User: A tyrosine, with phenylalanines close by on either side, marks this site on NADH dehydrogenase from Chloroflexota. The sequence may cover just one domain.

Target: MADPKRKVIIDQIIDQNKDLPGNTMVVLNELQSQIGFISEPMQHYVATRFHIPVSVIHGVVTFYSFFTTTPRGRHTVKFCLGTACYVGGIPQLIEKAKQLLSIEPGQTTPDGAITIELCRCVGACSQAPVLMVDDEIIGHVRPNKLPQIFKPLQEEAKETA

Starting minibinder: SELREKLRFLRKLLIRVQKTGDEELLRFARIAAFETLREAKRDGGDREIIRAVRRIMRILFAR

Computed backbone of the complex, before any changes:
């Protein structure tokens, strides 16, 4: 990867942690948090910096579900597929989101701002239909509210990119 | 084994959490421990690994 800003971030994360307990797991967690994915070149670089086989890094990244290996958006919007949310209209919300963002679930908007995903409901059935923006649950979501939810996420990503 | 390697990483992560008290790192460690336990139970149920991960989880989830 020929992105010098990304390499600076990677080097900072590694240097801050390389001599501390749990360095490998912490570095991988920070890379996922700050960059959003851990590509194969990044896995190789971390392995080189820690003097361990890249297969060890790859094994960790593929083992834990919270790591991804391809670019994701700065924000993730998850649509609940629980029964209460399905009956409450989540399919219509998903279709509206696809129209507004011009992507399918599992994809990221061209500006890199939003990835949409489907998830299981985690017990907020009285709030159905539910979606999550990163870690925040938003209940009673109607299709006409989606532009209001998405617009700030896309504006924020533009300003920080 | 792959699970023993993951257990070694998890132990080092626990030490880091205990030294720093970092809330976000604690959440990460809890998820990592949970996923390691689930795979240890699936992968033939190695009782030594399961016991070790449960001990780590008890520390991470202490009240």
């Amino acid at each position: 990867m020929a992105d010098p800003k990304r390499k600076v971030i990677i080097d900072q994360i590694i240097d801050q942690n390389k001599d501390l307990p749990g360095n490998t797991m912490v570095v991988l967690n920070e890379l996922q948090s700050q960059i959003g994915f851990i590509s194969e070149p990044m896995q190789h670089y971390v392995a080189t910096r820690f003097h361990i086989p890249v297969s060890v890094i790859h094994g960790v990244v593929t083992f834990y579900s919270f790591f991804t290996t391809t670019p994701r958006g700065r924000h993730t919007v998850k649509f609940c597929l629980g029964t209460a949310c399905y009956v409450g209209g989540i399919p219509q919300l998903i279709e509206k989101a696809k129209q507004l963002l011009s992507i399918e679930p599992g994809q990221t908007t061209p500006d890199g701002a939003i990835t949409i995903e489907l998830c299981r409901c985690v017990g907020a059935c009285s709030q159905a239909p539910v979606l999550m923006v990163d870690d925040e649950i938003i209940g009673h979501v109607r299709p006409n509210k989606l532009p209001q939810i998405f617009k700030p996420l896309q504006e924020e990503a533009k300003e920080t990119a | 084994s792959e699970l023993r390697e993951k257990l070694r990483f998890l132990r080092k992560l626990l030490i880091r959490v205990q030294k720093t008290g970092d809330e976000e790192l604690l959440r990460f460690a809890r998820i990592a421990a949970f996923e390691t336990l689930r795979e240890a139970k699936r992968d033939g149920g190695d009782r030594e690994i399961i016991r070790a991960v449960r001990r780590i989880m008890r520390i991470l989830f202490a009240r």

How do they meet?

Expert: Every structure and binding effect here is inferred by computation, not measured. The target's Tyr64 lies in a loop with Ser65, Phe66 and Phe67, just past a helix bearing Val56, Val60 and Phe63. The binder's first helix lies against that helix and reaches target Pro21 and Met25, while its second helix covers the aromatic loop. Each step edits the best design so far, the parent sequence.

User: Binder Glu35, in the second helix, rests against target Tyr64 and hydrogen-bonds to the side chain and backbone of Ser65. What does p.Glu35Leu do?

Expert: Predicted affinity falls sharply, and the edit is dropped. No reliable pose emerges, but leucine's side chain cannot form those hydrogen bonds, which probably explains the loss.

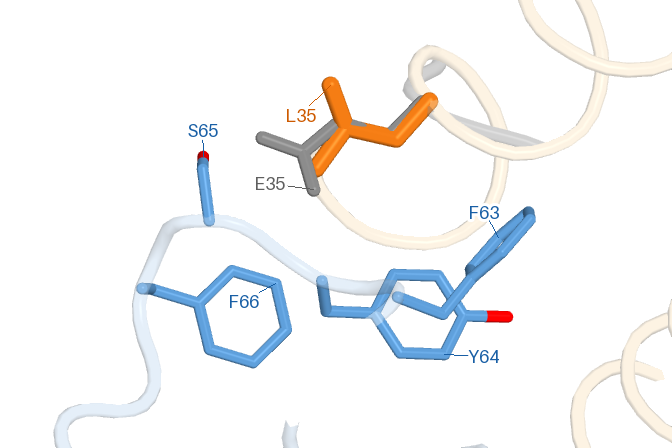
The p.Glu35Leu edit overlaid on the parent pose, with the old side chain gray, the new one orange, and target Phe63, Tyr64, Ser65 and Phe66 blue. Dashes in these pictures mark polar contacts in a single prediction; the description keeps to bonds found in a majority of the models.

User: And p.Glu5Gln/p.Phe28Tyr? Binder Glu5, in the first helix, touches target Val56; Phe28, in the second, sits among target Met25, Asn29, Phe66 and Phe67.

Expert: Computed binding goes down a long way, so the parent sequence stays. The variant's placement is uncertain. An added hydroxyl may suit the largely nonpolar pocket poorly, but either edit could be responsible.

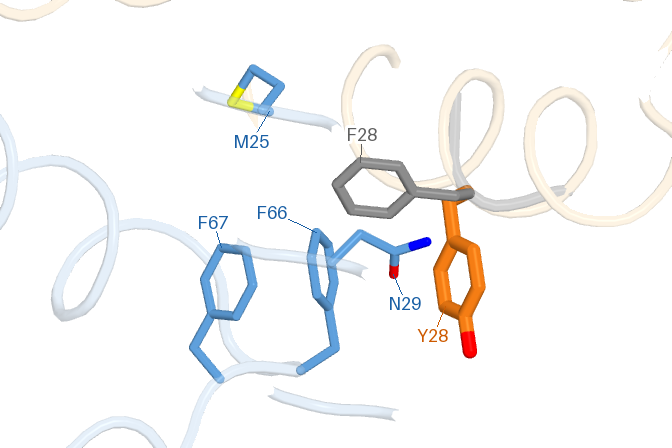
The p.Phe28Tyr edit on the parent pose, among target Met25, Asn29, Phe66 and Phe67.

User: Binder Glu2 has no lasting contact with the target. What about p.Glu2Leu?

Expert: It is expected to hurt and is not kept. There is no dependable pose, and the contacts don't explain the decline.

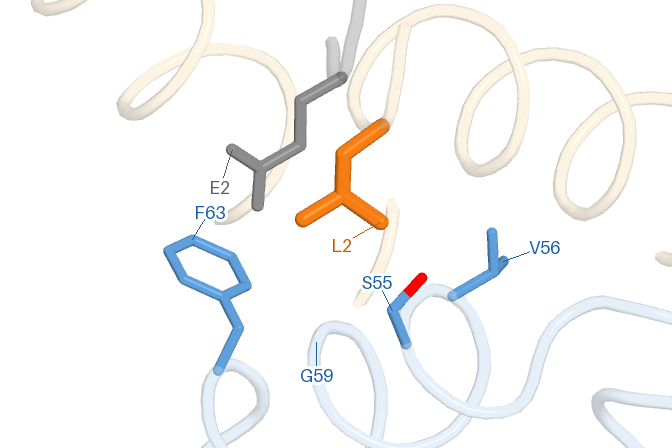
The p.Glu2Leu edit with target Ser55, Val56, Gly59 and Phe63.

User: Binder Leu3 leans on target Phe63, and binder Leu25 on target Val26. How does p.Leu3Tyr/p.Leu25His fare?

Expert: Predicted affinity rises, and both edits enter the parent sequence. Each new residue keeps its predecessor's partner, while binder Leu13 loses touch with target Met25. Tyrosine may pair well with the phenylalanine ring, or histidine may suit a partly exposed edge; this step cannot separate them.

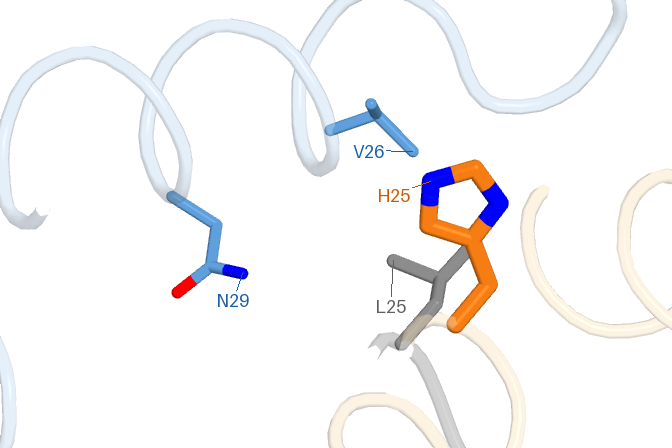
The p.Leu25His edit beside target Val26 and Asn29.

User: Binder Arg16 hydrogen-bonds to target Asn17 and the Pro21 backbone, and lies against Leu20, Pro21 and Val26. Binder Phe28 meets target Met25, Asn29 and Phe66. What follows from p.Arg16Met/p.Phe28His?

Expert: The pair is expected to hurt badly and is discarded. With no trustworthy pose, chemistry offers the only clues: methionine lacks arginine's hydrogen-bond donors, and histidine brings a smaller, more polar ring to the pocket.

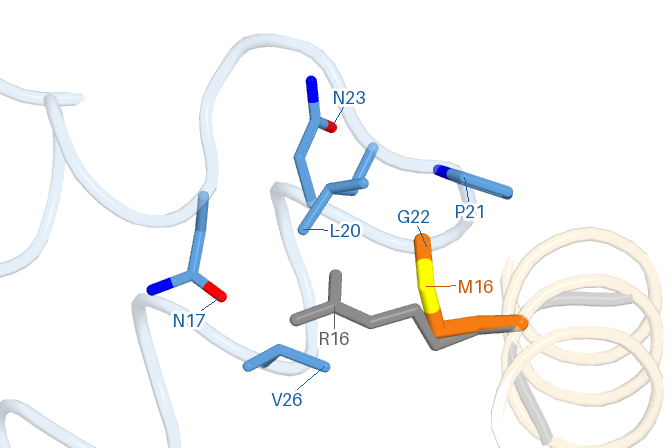
The p.Arg16Met edit on the parent pose, near target Asn17, Leu20, Pro21 and Val26.

User: Consider p.Lys12Val/p.Ala32Phe. Binder Lys12 grazes target Pro21 and Gly22, and binder Ala32 sits against target Tyr64 and Phe66.

Expert: Computed binding goes down steeply, leaving the parent sequence unchanged. The complex is poorly defined. A phenyl ring may not fit where alanine faces the loop, though the valine could also contribute.

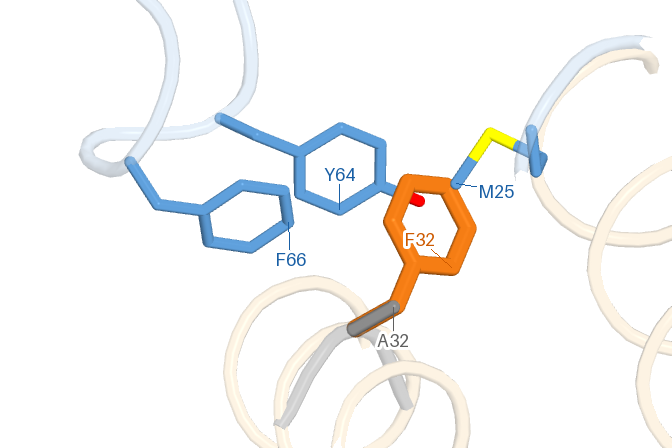
The p.Ala32Phe edit overlaid on the parent pose, with target Met25, Tyr64 and Phe66.

User: What about p.Glu35His/p.Thr36Arg? Binder Glu35 bonds to target Ser65 between Tyr64 and Phe66, and binder Thr36 hydrogen-bonds to that tyrosine.

Expert: Predicted affinity falls far, and neither edit stays. No clear pose forms. Replacing both residues plausibly disrupts the hydrogen bonds to the loop, and arginine needs much more room than threonine.

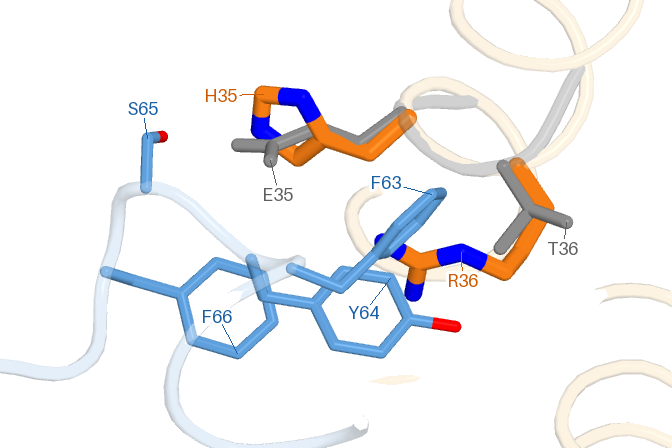
The p.Glu35His/p.Thr36Arg edits on the parent pose, facing target Phe63, Tyr64, Ser65 and Phe66.

User: And p.Glu35Gln alone, at that same binder contact with target Ser65?

Expert: It is expected to hurt greatly and is set aside. The binder cannot be placed reliably. Glutamine has nearly glutamate's shape, so the charged carboxylate, a good acceptor for the serine's hydroxyl and backbone NH, seems to be what matters.

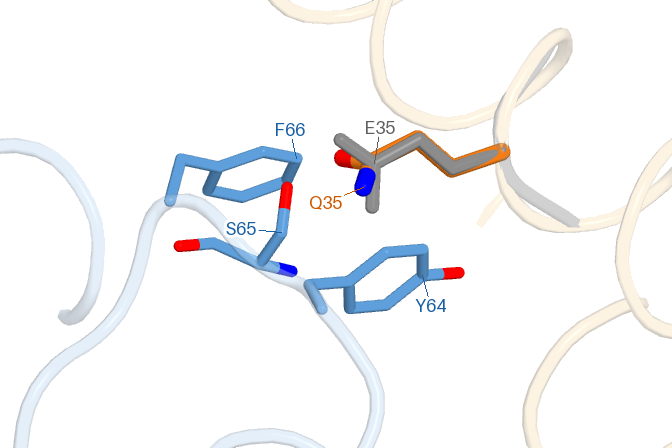
The p.Glu35Gln edit on the parent pose, beside target Tyr64, Ser65 and Phe66.

User: Binder Phe9 spans target Thr24, Met25, Ile52, Val56 and Val60, while binder Glu35 holds the Ser65 loop. What does p.Phe9Leu/p.Glu35Ile give?

Expert: Computed binding goes down heavily, so the parent sequence stands. The pose is unresolved. Losing the carboxylate could account for this alone, so little can be inferred about the leucine.

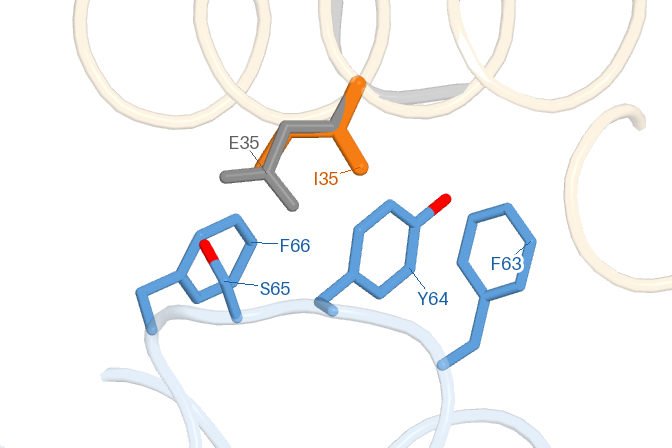
The p.Glu35Ile edit overlaid on the parent pose, with target Phe63 through Phe66.

User: In the current parent sequence, Glu2 just brushes target Phe63. How does p.Glu2Leu do here?

Expert: Predicted affinity falls, this time by a wide margin, and the edit is dropped. Again there is no credible pose, and so faint a contact offers no explanation.

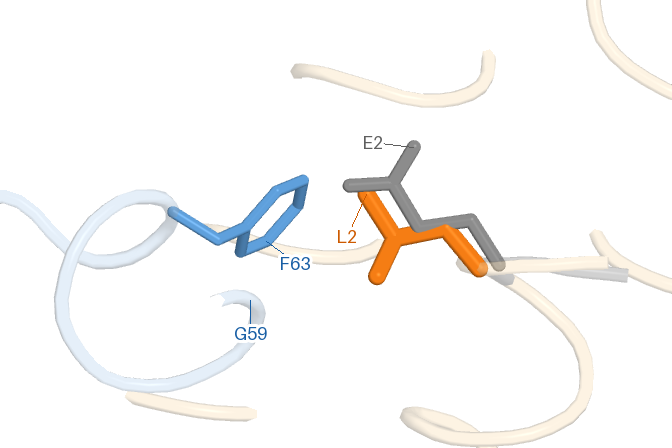
The p.Glu2Leu edit on the parent pose, near target Gly59 and Phe63.

User: Binder Glu5 now only skims target Val56. What happens with p.Glu5Ile?

Expert: Computed binding goes up, and the edit joins the parent sequence. Ile5 settles against Val56, although binder Lys6 loses contact with target Val60 and Tyr64. A branched hydrocarbon probably matches the nonpolar valine better than a carboxylate does.

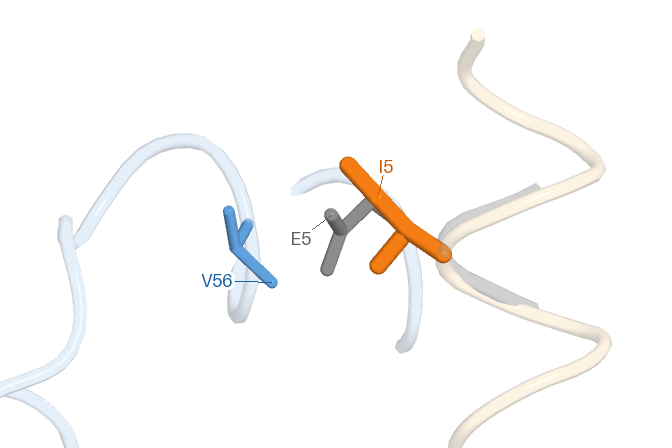
The p.Glu5Ile edit next to target Val56.

User: With binder Ile5 on target Val56, and binder Ala32 against target Tyr64 and Phe66, what does p.Ile5Val/p.Ala32Leu do?

Expert: This step is expected to hurt severely and is not carried forward. No convincing pose appears. Leucine may crowd the loop, as suspected for phenylalanine, and the shorter valine may also give up some packing.

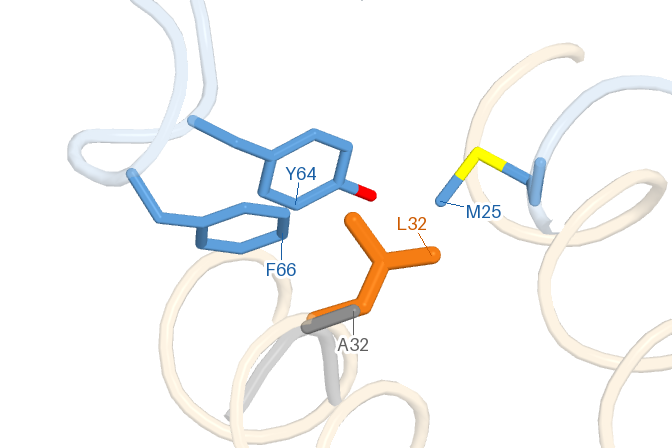
The p.Ala32Leu edit on the parent pose, among target Met25, Tyr64 and Phe66.

User: How about p.Glu2Arg/p.Lys6Ile? Binder Glu2 currently has no stable partner, and binder Lys6 touches target Phe63.

Expert: Predicted affinity rises, making this the parent sequence. Arg2 lies against target Phe63, and Ile6 contacts Val60, Phe63 and Tyr64. Binder Thr36 also reaches Phe63, while binder Phe28 loses target Phe67. Fuller coverage of the hydrophobic patch is a likely reason, though neither edit can take the credit alone.

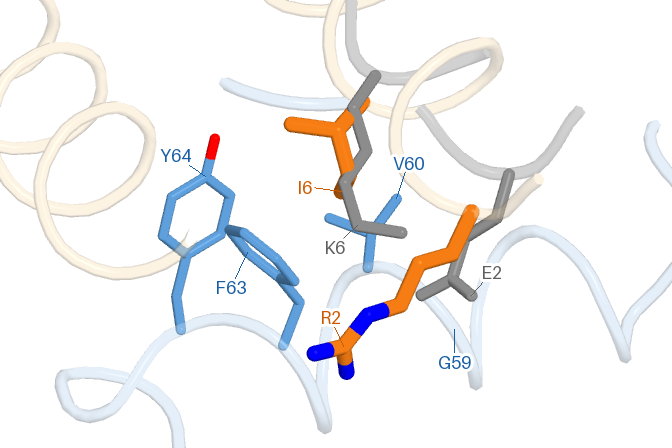
The p.Glu2Arg/p.Lys6Ile edits with target Gly59, Val60, Phe63 and Tyr64.

User: Binder Ile6 occupies that patch, and Gly45 sits in a binder loop without a regular target contact. What of p.Ile6Leu/p.Gly45Ala?

Expert: Computed binding is about level, so the parent sequence is retained. Leu6 touches the same residues, and Ala45 gains no partner. Binder Phe28 regains target Phe67 as binder Thr36 leaves target Phe63. The patch appears to accept either aliphatic shape.

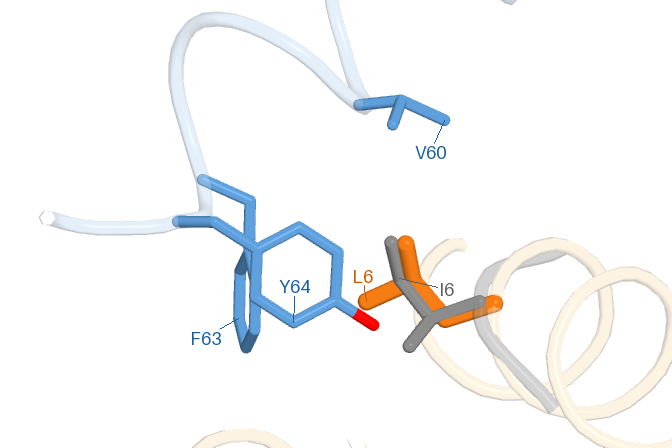
The p.Ile6Leu edit against target Val60, Phe63 and Tyr64.

User: What does p.Arg16Lys do, where the binder's arginine bonds to target Asn17 and the Pro21 backbone?

Expert: Predicted affinity falls, and arginine stays. Lysine shifts to target Gly22 and Asn23, hydrogen-bonding to the latter and giving up arginine's contacts; binder Glu35 adds packing against target Ser65. Positive charge alone seems insufficient, perhaps because the original bonds need arginine's reach and broad guanidinium group.

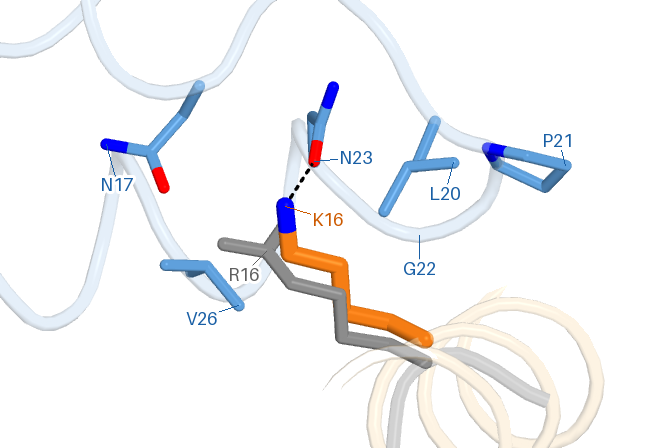
The p.Arg16Lys edit with target Asn17, Pro21, Gly22 and Asn23.

User: Binder Phe9 contacts target Thr24, Met25, Ile52, Val56 and Val60, and binder Ile31 touches target Phe66. What comes of p.Phe9Ala/p.Ile31Val?

Expert: Predicted affinity hardly moves, and the parent sequence remains. Ala9 keeps only Met25, while Val31 still meets Phe66. The contacts don't explain why shedding so much packing costs so little.

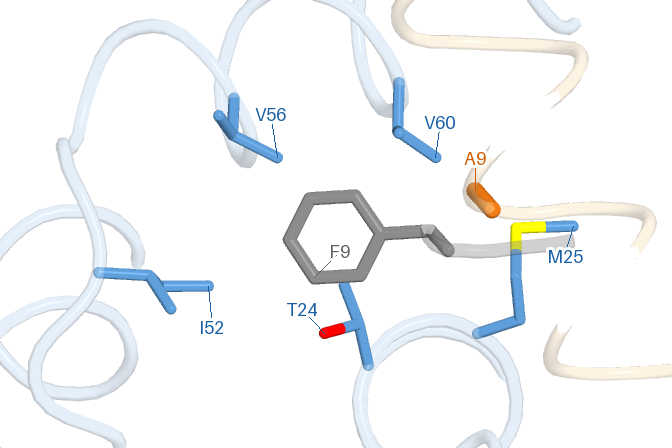
The p.Phe9Ala edit among target Thr24, Met25, Ile52, Val56 and Val60.

User: And p.Ala32Tyr/p.Glu35Asn? Binder Ala32 touches target Tyr64, and binder Glu35 engages target Tyr64, Ser65 and Phe66.

Expert: Computed binding goes down sharply, and both edits are dropped. Tyr32 hydrogen-bonds to the target's Met25 backbone and contacts Met25, Tyr64, Phe66 and Phe67, but Asn35 retains only Tyr64. The added contacts apparently fail to offset the lost Ser65 bonds, and tyrosine's bulk may carry its own cost.

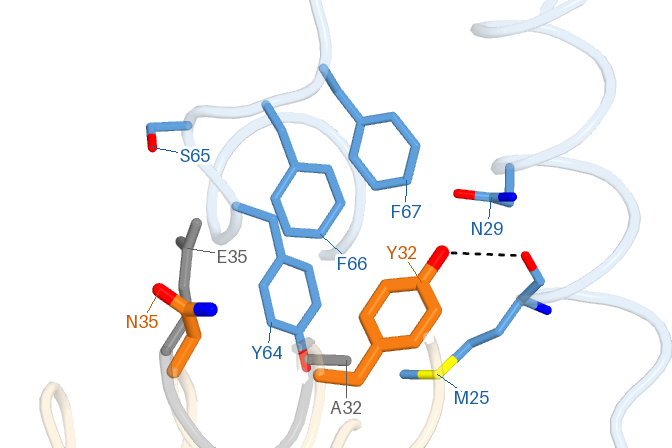
The p.Ala32Tyr/p.Glu35Asn edits with target Met25 and Tyr64 through Phe67.

User: Binder Arg2 rests on target Phe63, and binder Lys12 lightly touches target Pro21 and Gly22. What about p.Arg2Trp/p.Lys12Ser?

Expert: It is expected to make little difference and is not adopted. Trp2 covers target Gly59, Val60 and Phe63, and Ser12 hydrogen-bonds to the Gly22 backbone through both its side chain and backbone. However, binder Ile6 loses target Val60 and Phe63, and binder Leu13 loses target Met25, a contact present in this parent sequence. Gains and losses may cancel.

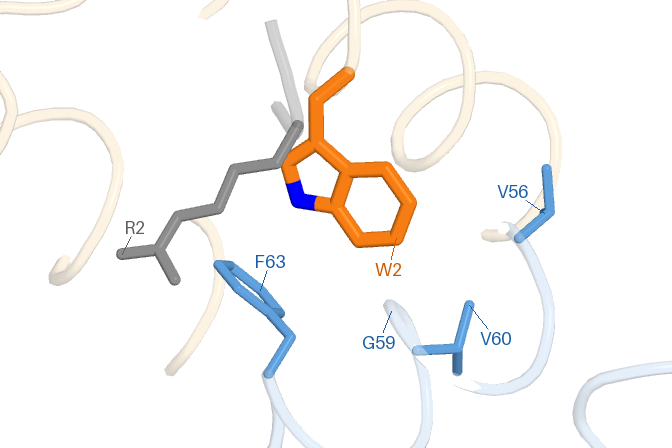
The p.Arg2Trp edit beside target Val56, Gly59, Val60 and Phe63.

User: Which design comes out best overall?

Expert: The one carrying p.Glu2Arg/p.Leu3Tyr/p.Glu5Ile/p.Lys6Ile/p.Leu25His: SRYRIILRFLRKLLIRVQKTGDEEHLRFARIAAFETLREAKRDGGDREIIRAVRRIMRILFAR

Its predicted binding is far better than the starting design's, and its interface is modelled with confidence.

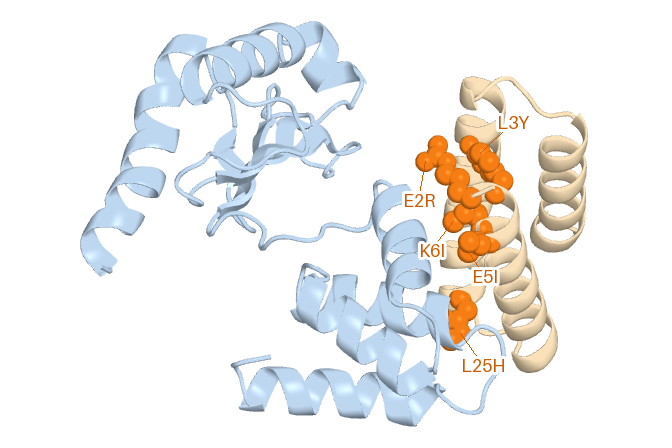
The whole final complex, with the target pale blue, the binder pale orange, and side chains that differ from the start as orange spheres.

User: So what does this target want from a binder?

Expert: The predictions favor polar anchors alongside a well-covered hydrophobic patch. Binder Glu35 holds target Ser65, and even glutamine is a poor substitute. Binder Arg16 reaches target Asn17 and Pro21 in a way lysine does not.

On the target's Val56, Val60 and Phe63 surface, they favor isoleucine at binder position 5 and isoleucine or leucine at 6, with Arg2 and Tyr3 around Phe63. Of these, only Ile5 is tested alone. The best design also keeps Phe28 against target Met25 and Phe66, Thr36 bonded to target Tyr64, and His25 on target Val26, though their separate contributions are unknown. Binder Phe9 looks replaceable despite its broad contact.

The predictions argue against replacing binder Glu35 or Arg16, and against leucine at position 2. More tentatively, since those edits come in pairs, they disfavor a more polar ring at 28 and bulky side chains at 32, where alanine fits close to the target's Tyr64.